Scientist: This site mixes charged side chains, which are costly to pull out of water, with glycines and alanines that offer little to grip. It belongs to a putative metal transporter ATPase from Actinomycetes, possibly a single domain, and our binder is a nanobody.

The target sequence: MSCCSTNGTCSTTETATVDPAAVTTVFTVAGMTCGHCEQAVGKAVGALEGVRAVRVDVRNGLVSVDSAAGLDDSAVRAAVDEAGYELTGRA

The starting nanobody: QVQLVESGGALVQPGGSLRLSCAASGFIDSIIAMRWYRQAPGKEREWVAGINNVNGSLSYEDSVKGRFTISRDDARNTVYLQMNSLKPEDTAVYYCAATAYDEERREYGYLYWGQGTQVTVSS

Co-folded model of the target and the binder:
């Protein structure tokens, strides 16, 4: 009987507490061949609202992104493009 | 590894102005963005303004555009929120947040929070 109603705090809404690894998405990124590529991509994607962590694997062209929920793949693509690289898909 | 301390919150009259400060310390070279959030009583925490250190851009939530200005003083490692033309709707706890590279985790975008500073706008 608690507050699972309209304006409510519900027992299930404790998902509003921070969940640092709610969703992990791995992207493939082309063009990461230089020594500063990790920093450029990591900083650009890490600066996006909603991103909780970014890990960059330059050798394999992978960018792992942890986010709360609802991260927009187009925002990630734009950030990667702005950094000078190409998001090619999901791994 | 990054510590944030907000200050400057106060009680002000509608139409008044207030400047919030957020002093960063610790591993500050790792900071990639600085942001202000606010949380009004009974509401979810919402983003207000931000500085993207990567491209230098400033951004604002629509309801504060033209009234609030975010700025940065690199010499003091401090970010400011100048709030003008304050309205009762601006009453909230204001939080400073930083996204940074975390060396232990080798992660970019790790989010650090301050404790918050109370702003109250009432006549």

Colleague: Numbering runs sequentially along each chain, without an antibody scheme, and all replacements are in the binder. Every structure and binding effect we discuss is inferred by computation, not measured.

Scientist: What happens with serine in place of Asn52 in CDR2 and lysine in place of Tyr108 in CDR3?

Colleague: Predicted affinity is far lower, with no reliable pose. Asn52 only grazes target Ala47, but Tyr108 lies against target Glu38, Gln39, Gly42 and Lys43, hydrogen-bonds to Glu38 and pairs its backbone with target Val54. Losing that ring is the likelier cause, though the replacements come together.

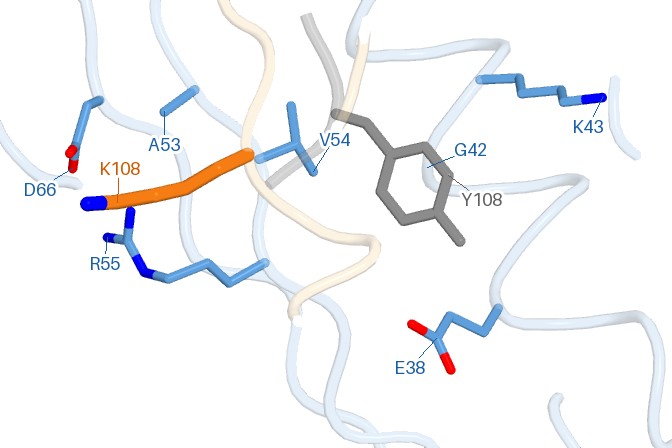
Lysine in place of Tyr108, overlaid on the earlier pose near target Glu38, Gly42 and Lys43, with the old side chain gray, the new orange and the target blue. In every panel, a dashed line is a polar contact in that particular model; the text goes by what most predictions agree on, which may be fewer bonds.

Scientist: And isoleucine in place of Thr99 with asparagine in place of Tyr108, both in CDR3?

Colleague: Computed binding goes down sharply, and the pose is uncertain. Thr99 merely brushes target Gly46 and Ala47. Asparagine can hydrogen-bond, but is probably too short to cover the helix as tyrosine does.

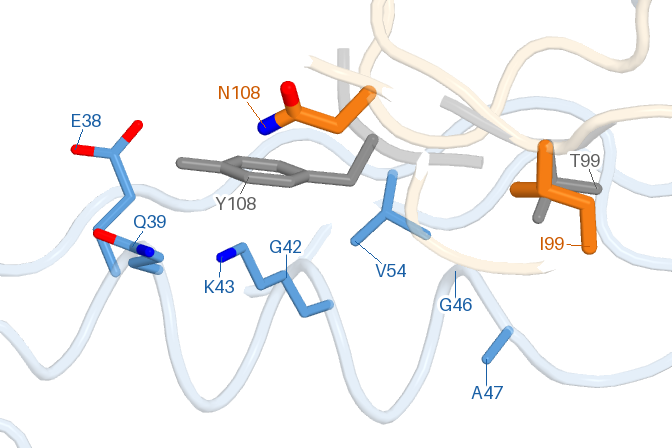
Asparagine in place of Tyr108 and isoleucine in place of Thr99, on the earlier pose beside target Glu38 and Gly46.

Scientist: What about isoleucine in place of Glu107 in CDR3?

Colleague: It scores above the start and becomes the working design. Glutamate touches target Ala53 and forms a salt bridge with Arg55, but sits near the target's negative Asp66. Isoleucine keeps the Ala53 contact, and relief from repulsion may outweigh the lost bridge. Elsewhere, binder Arg35 trades its salt bridge with target Glu49 for packing, while binder Val54 and Tyr101 gain helix contacts.

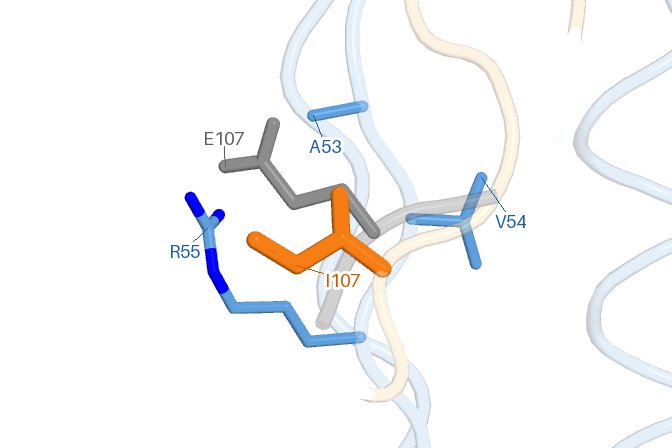
Isoleucine in place of Glu107, beside target Ala53, Val54 and Arg55.

Scientist: Arginine in place of Tyr108, with leucine in place of nearby Tyr110?

Colleague: This is expected to be a much weaker binder, and it finds no dependable pose. Tyr110 hardly reaches target Arg52. Arginine could in principle pair with target Glu38, but seems a poor substitute for the ring's packing.

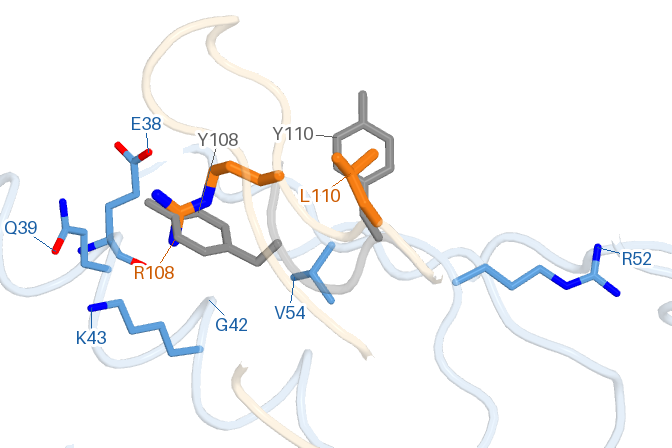
Arginine in place of Tyr108 and leucine in place of Tyr110, on the earlier pose near target Glu38 and Arg52.

Scientist: How does glutamine in place of Ile107 fare?

Colleague: Predicted affinity is lower. Both residues touch target Ala53, but the binder shifts, losing contacts from its Tyr101, Glu103 and Arg106 to the target helix. Since glutamine is also neutral, isoleucine's branched, nonpolar shape probably contributes something beyond charge removal.

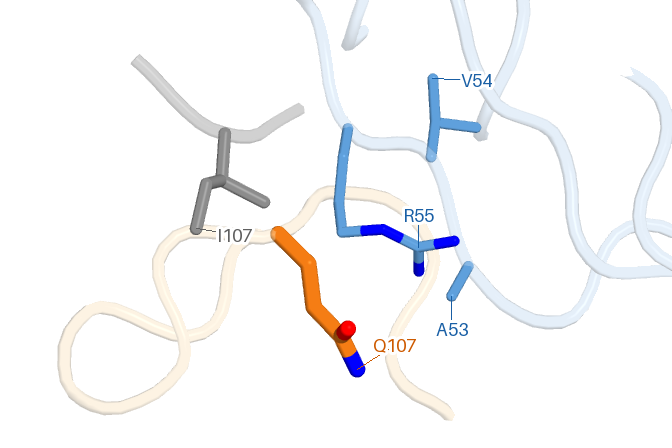
Glutamine in place of Ile107, beside target Ala53 and Arg55.

Scientist: Phenylalanine in place of Tyr108 and alanine in place of Tyr110?

Colleague: The variant scores below the working design. Phenylalanine preserves the packing and backbone pairing but lacks the hydroxyl for target Glu38; position 110 still only skims target Arg52. The pose moves, and binder Arg35 and Tyr37 lose interactions with target Glu49. Either replacement could be responsible.

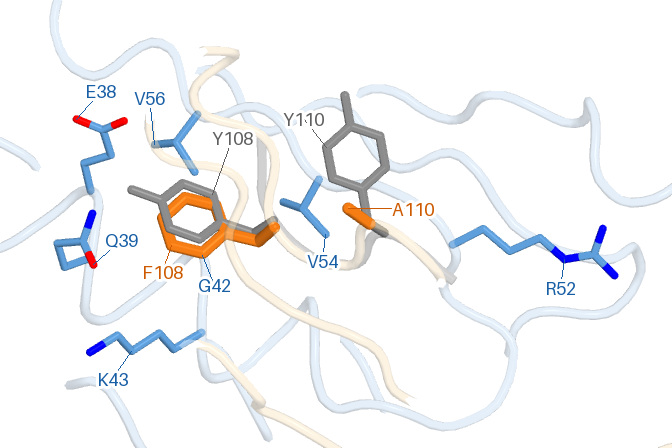
Phenylalanine in place of Tyr108 and alanine in place of Tyr110, near target Glu38, Lys43 and Arg52.

Scientist: And valine in place of Tyr110 alone?

Colleague: Computed binding goes up, so valine is carried forward. Both side chains just graze target Arg52, and binder Glu103 loses a hydrogen bond to target Gln39, so the contacts don't explain the gain.

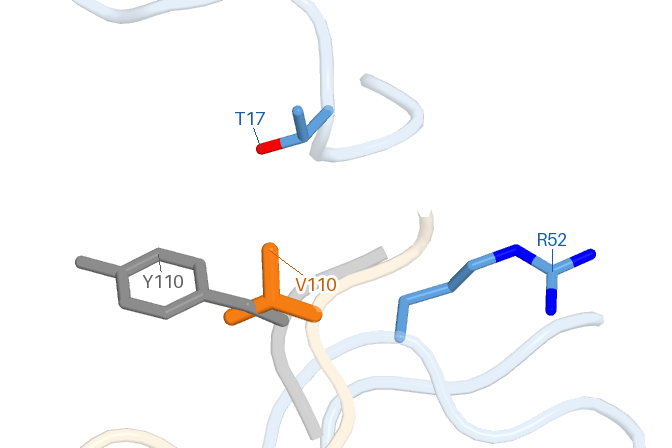
Valine in place of Tyr110, near target Thr17 and Arg52.

Scientist: What about valine in place of Ile32 in CDR1, with phenylalanine in place of Gly109 in CDR3?

Colleague: Predicted affinity is much lower, with no trustworthy pose. Ile32 rests on target Lys43, Gly46 and Ala47, while Gly109 lies close to both helix and strand. Valine may thin the packing, and phenylalanine may not fit.

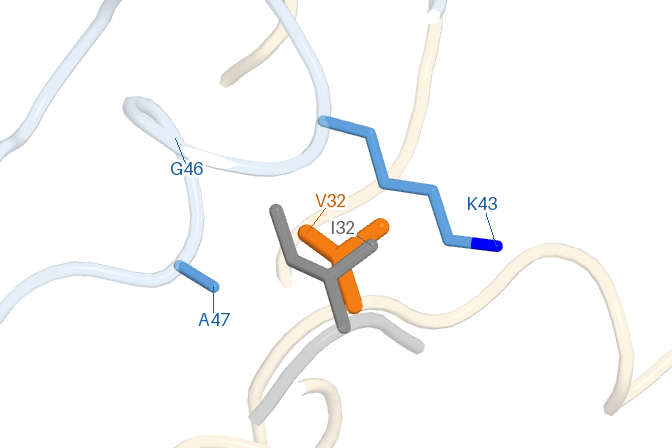
Valine in place of Ile32, with target Lys43, Gly46 and Ala47.

Scientist: Phenylalanine in place of Ala33 in CDR1, and glutamate in place of Tyr101 in CDR3?

Colleague: That pair scores far below the working design, and its placement is unresolved. Ala33 sits against target Ala47, where a ring could clash. Tyr101 leans on target Lys43, and glutamate's opposite charge may not compensate for lost packing.

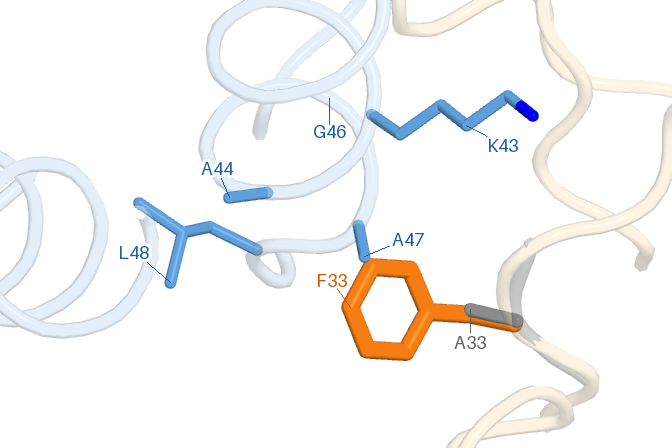
Phenylalanine in place of Ala33, overlaid on the earlier pose near target Ala47.

Scientist: In CDR3, tyrosine in place of Arg106 and isoleucine in place of Tyr108?

Colleague: Computed binding goes down steeply, leaving no credible pose. Arg106 forms a salt bridge with target Glu38 and Tyr108 hydrogen-bonds to it, so the pair plausibly costs that carboxylate both partners.

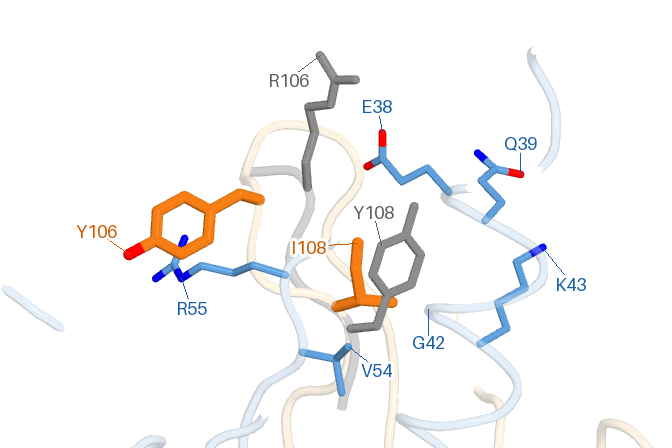
Isoleucine in place of Tyr108 and tyrosine in place of Arg106, on the earlier pose near target Glu38.

Scientist: Tyrosine in place of both Ala33 and the binder's Val54, in CDR2?

Colleague: We expect a far weaker binder, with no settled pose. Both original residues touch target Ala47, and the valine also meets target Lys43 and Ala44. Two large rings probably crowd this helix face.

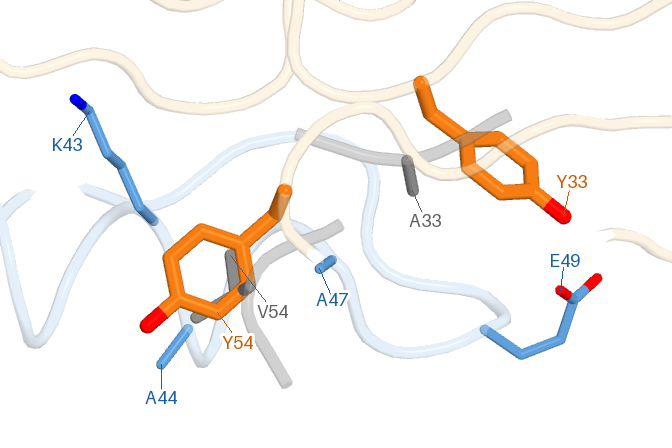
Tyrosines in place of binder Val54 and Ala33, near target Lys43, Ala44 and Ala47.

Scientist: How about leucine in place of Ile32?

Colleague: Predicted affinity is essentially unchanged, and isoleucine stays. Leucine covers the same target residues, Lys43, Gly46 and Ala47, as suits its similar size and greasiness. Binder Thr99 gains a hydrogen bond to the Gly46 backbone without evident net benefit.

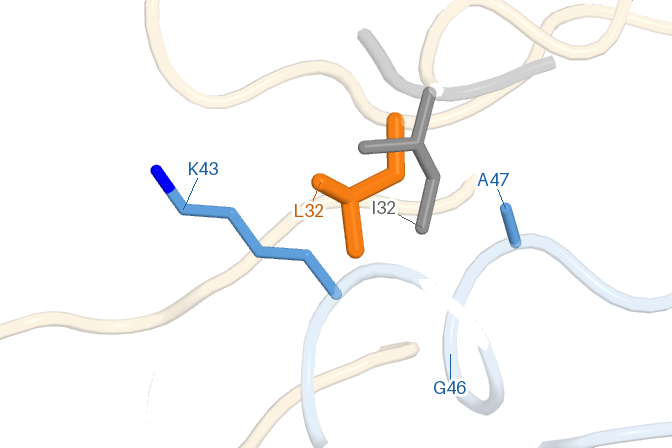
Leucine in place of Ile32, against target Lys43, Gly46 and Ala47.

Scientist: Phenylalanine in place of Leu111, in CDR3?

Colleague: It scores far below the working design. Although Leu111 touches target Arg52 in the starting complex, neither residue holds a consistent contact here, so the contacts leave this loss unexplained.

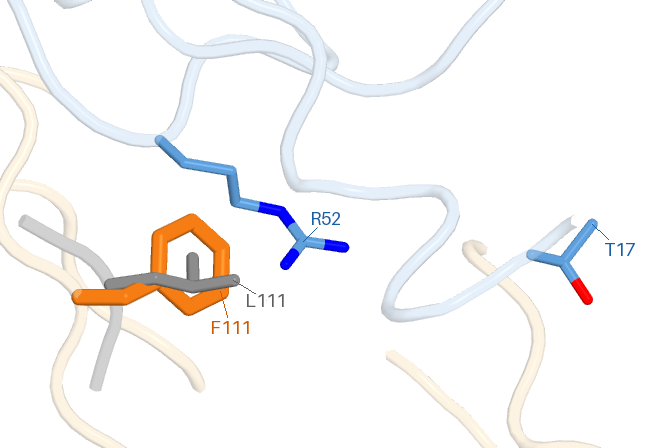
Phenylalanine in place of Leu111, near target Thr17 and Arg52.

Scientist: Asparagine in place of Ile32, together with alanine in place of Thr99?

Colleague: Computed binding goes down. Asparagine keeps target Lys43 and Ala47 but loses Gly46, which position 99 only brushes either way. The pose shifts, binder Tyr101 leaves Lys43, and Tyr108 loses its hydrogen bond to target Glu38. A polar residue may suit position 32 poorly, though that isn't isolated.

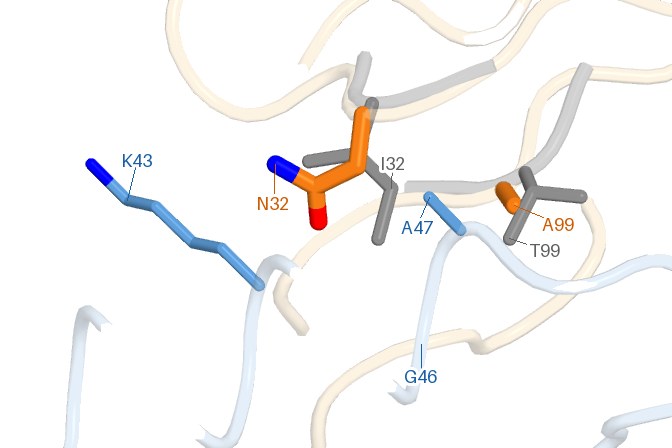
Asparagine in place of Ile32 and alanine in place of Thr99, near target Lys43, Gly46 and Ala47.

Scientist: What of leucine in place of Arg105 and serine in place of Arg106, in CDR3?

Colleague: The variant is expected to be a weaker binder. Position 105 has no lasting target contact with either residue. Serine offers target Glu38 a hydrogen bond where arginine supplies packing and a salt bridge, probably a poor exchange.

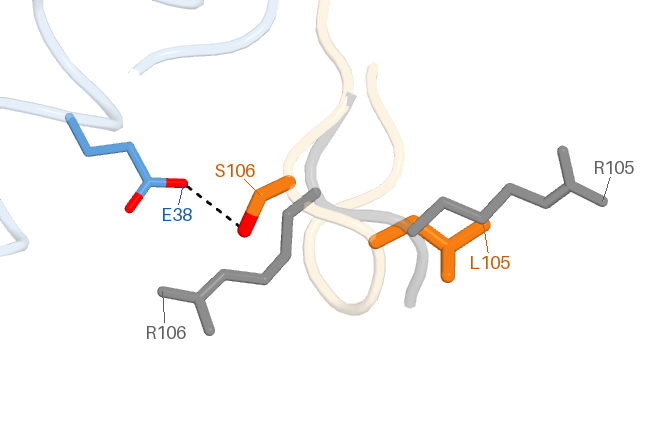
Serine in place of Arg106 and leucine in place of Arg105, near target Glu38, with the old binder overlaid on the new pose.

Scientist: Arginine in place of Ser57 in CDR2, with threonine in place of Leu111?

Colleague: Predicted affinity is higher, and both join the working design. Neither old residue steadily engages the target. Arg57 now forms a salt bridge with target Glu82, while Thr111 lightly touches target Val51. The charge pair is an appealing explanation, but the credit can't be divided.

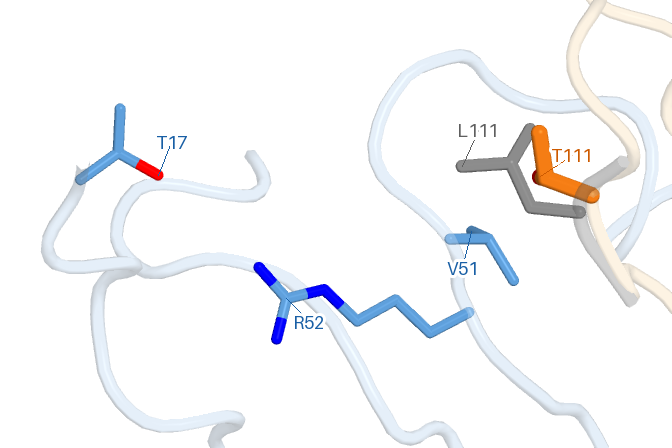
Threonine in place of Leu111, near target Thr17, Val51 and Arg52.

Scientist: Alanine in place of Thr99, with isoleucine in place of Thr111?

Colleague: Computed binding goes up, and both are kept. As before, position 99 grazes target Gly46 and position 111 grazes target Val51. Binder Arg35 gains a hydrogen bond to the backbone of target Leu48, while binder Val54 leaves target Ala47, so the benefit may be indirect. Ala99 thus appears in both a loss and a gain, and its own effect is unknown.

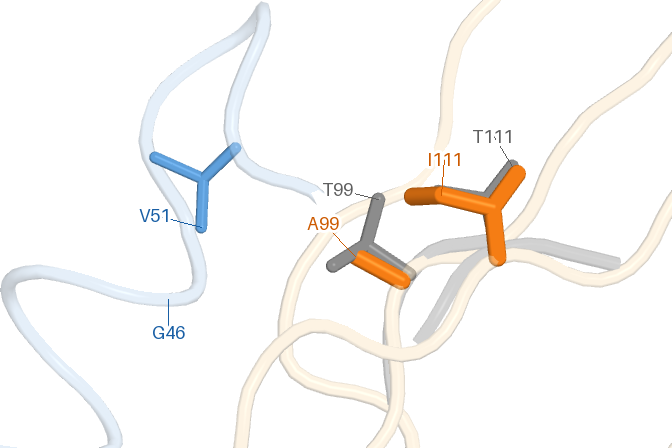
Alanine in place of Thr99 and isoleucine in place of Thr111, near target Gly46 and Val51.

Scientist: Histidine in place of Arg35 in CDR1, and alanine in place of Gly109?

Colleague: This scores far below the working design. Histidine still touches target Glu49 but loses arginine's hydrogen bonds to the Ala47 and Leu48 backbone. Alanine presses on target Gly46 and Ala53, and the binder's framework Tyr37 switches from Glu49 to the backbone of target Gly50. Histidine's shorter reach, the added methyl or both could be to blame.

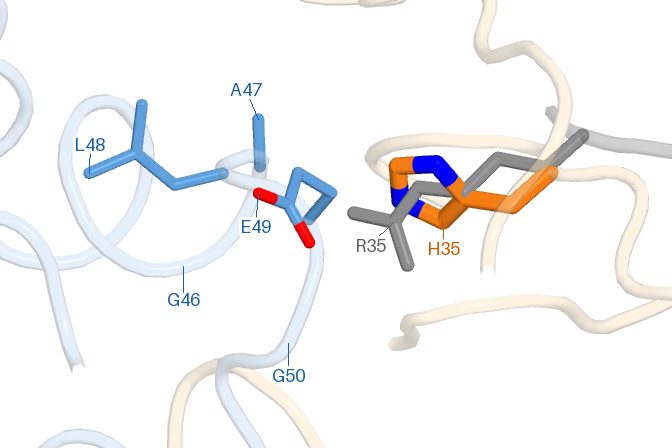
Histidine in place of Arg35, beside target Ala47, Leu48 and Glu49.

Scientist: And aspartate in place of Ile32 with phenylalanine in place of Tyr108?

Colleague: Predicted affinity is much lower. Aspartate gains a salt bridge with target Lys43 but gives up Gly46 and Ala47. Phenylalanine keeps the backbone pairing yet loses target Glu38 and Gln39. The binder shifts and its Arg35 changes backbone partners; one new charge pair apparently cannot repay all that.

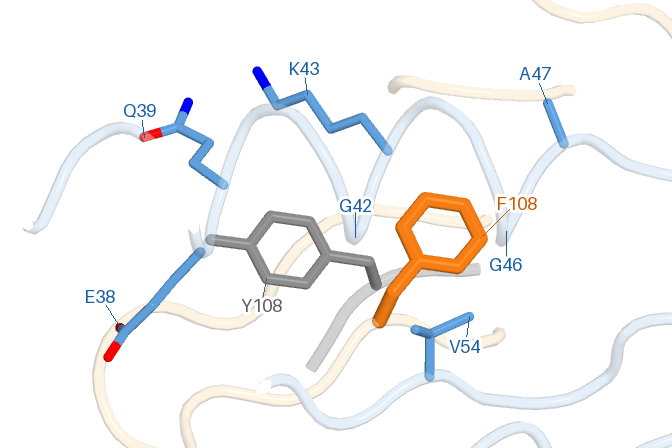
Phenylalanine in place of Tyr108, near target Glu38, Gly42, Lys43 and Val54.

Scientist: Which design ranks highest overall?

Colleague: The one carrying Arg57, Ala99, Ile107, Val110 and Ile111. Its predicted affinity is far higher than the start's, and its interface is modelled with confidence.

Its sequence: QVQLVESGGALVQPGGSLRLSCAASGFIDSIIAMRWYRQAPGKEREWVAGINNVNGRLSYEDSVKGRFTISRDDARNTVYLQMNSLKPEDTAVYYCAAAAYDEERRIYGVIYWGQGTQVTVSS

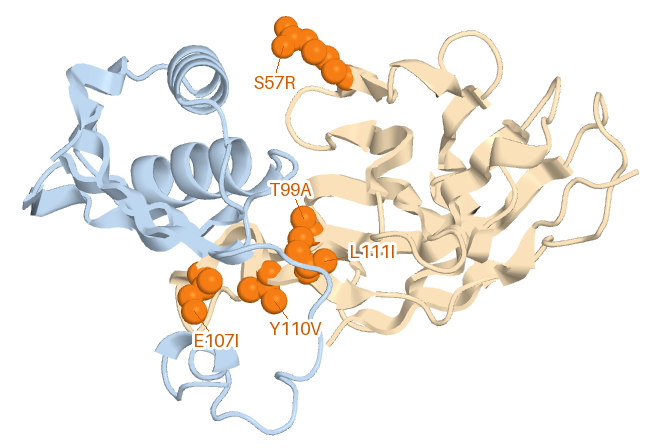
The whole final complex, with the target pale blue, the binder pale orange and side chains that differ from the start as orange spheres.

Scientist: So what does this target want from a binder?

Colleague: The predictions favor tyrosine at binder position 108, with its ring on the helix, a hydrogen bond to target Glu38 and its backbone paired with target Val54. Every variant replacing it fares worse, although each carries a second replacement. Along the helix they favor isoleucine or leucine at 32 and compact Ala33 and Val54, with Tyr101 against target Lys43. Beside target Ala53, isoleucine at 107 is preferred to glutamate or glutamine.

The favored design also gives the target's acids partners: Arg106 for Glu38, Asn55 and Arg57 for Glu82, and framework Tyr37 and Trp47 for Glu49, with Arg35 reaching the adjacent backbone. Binder Val110 and Ile111 belong to that design despite little direct contact.

The predictions argue against phenylalanine at 111 and, from paired replacements only, against rings at 33 or 54, anything larger than glycine at 109, polar residues at 32, and giving up Arg35 or Arg106. They favor a close nonpolar fit over the target's glycines and alanines, with charge pairs added where they leave that fit intact.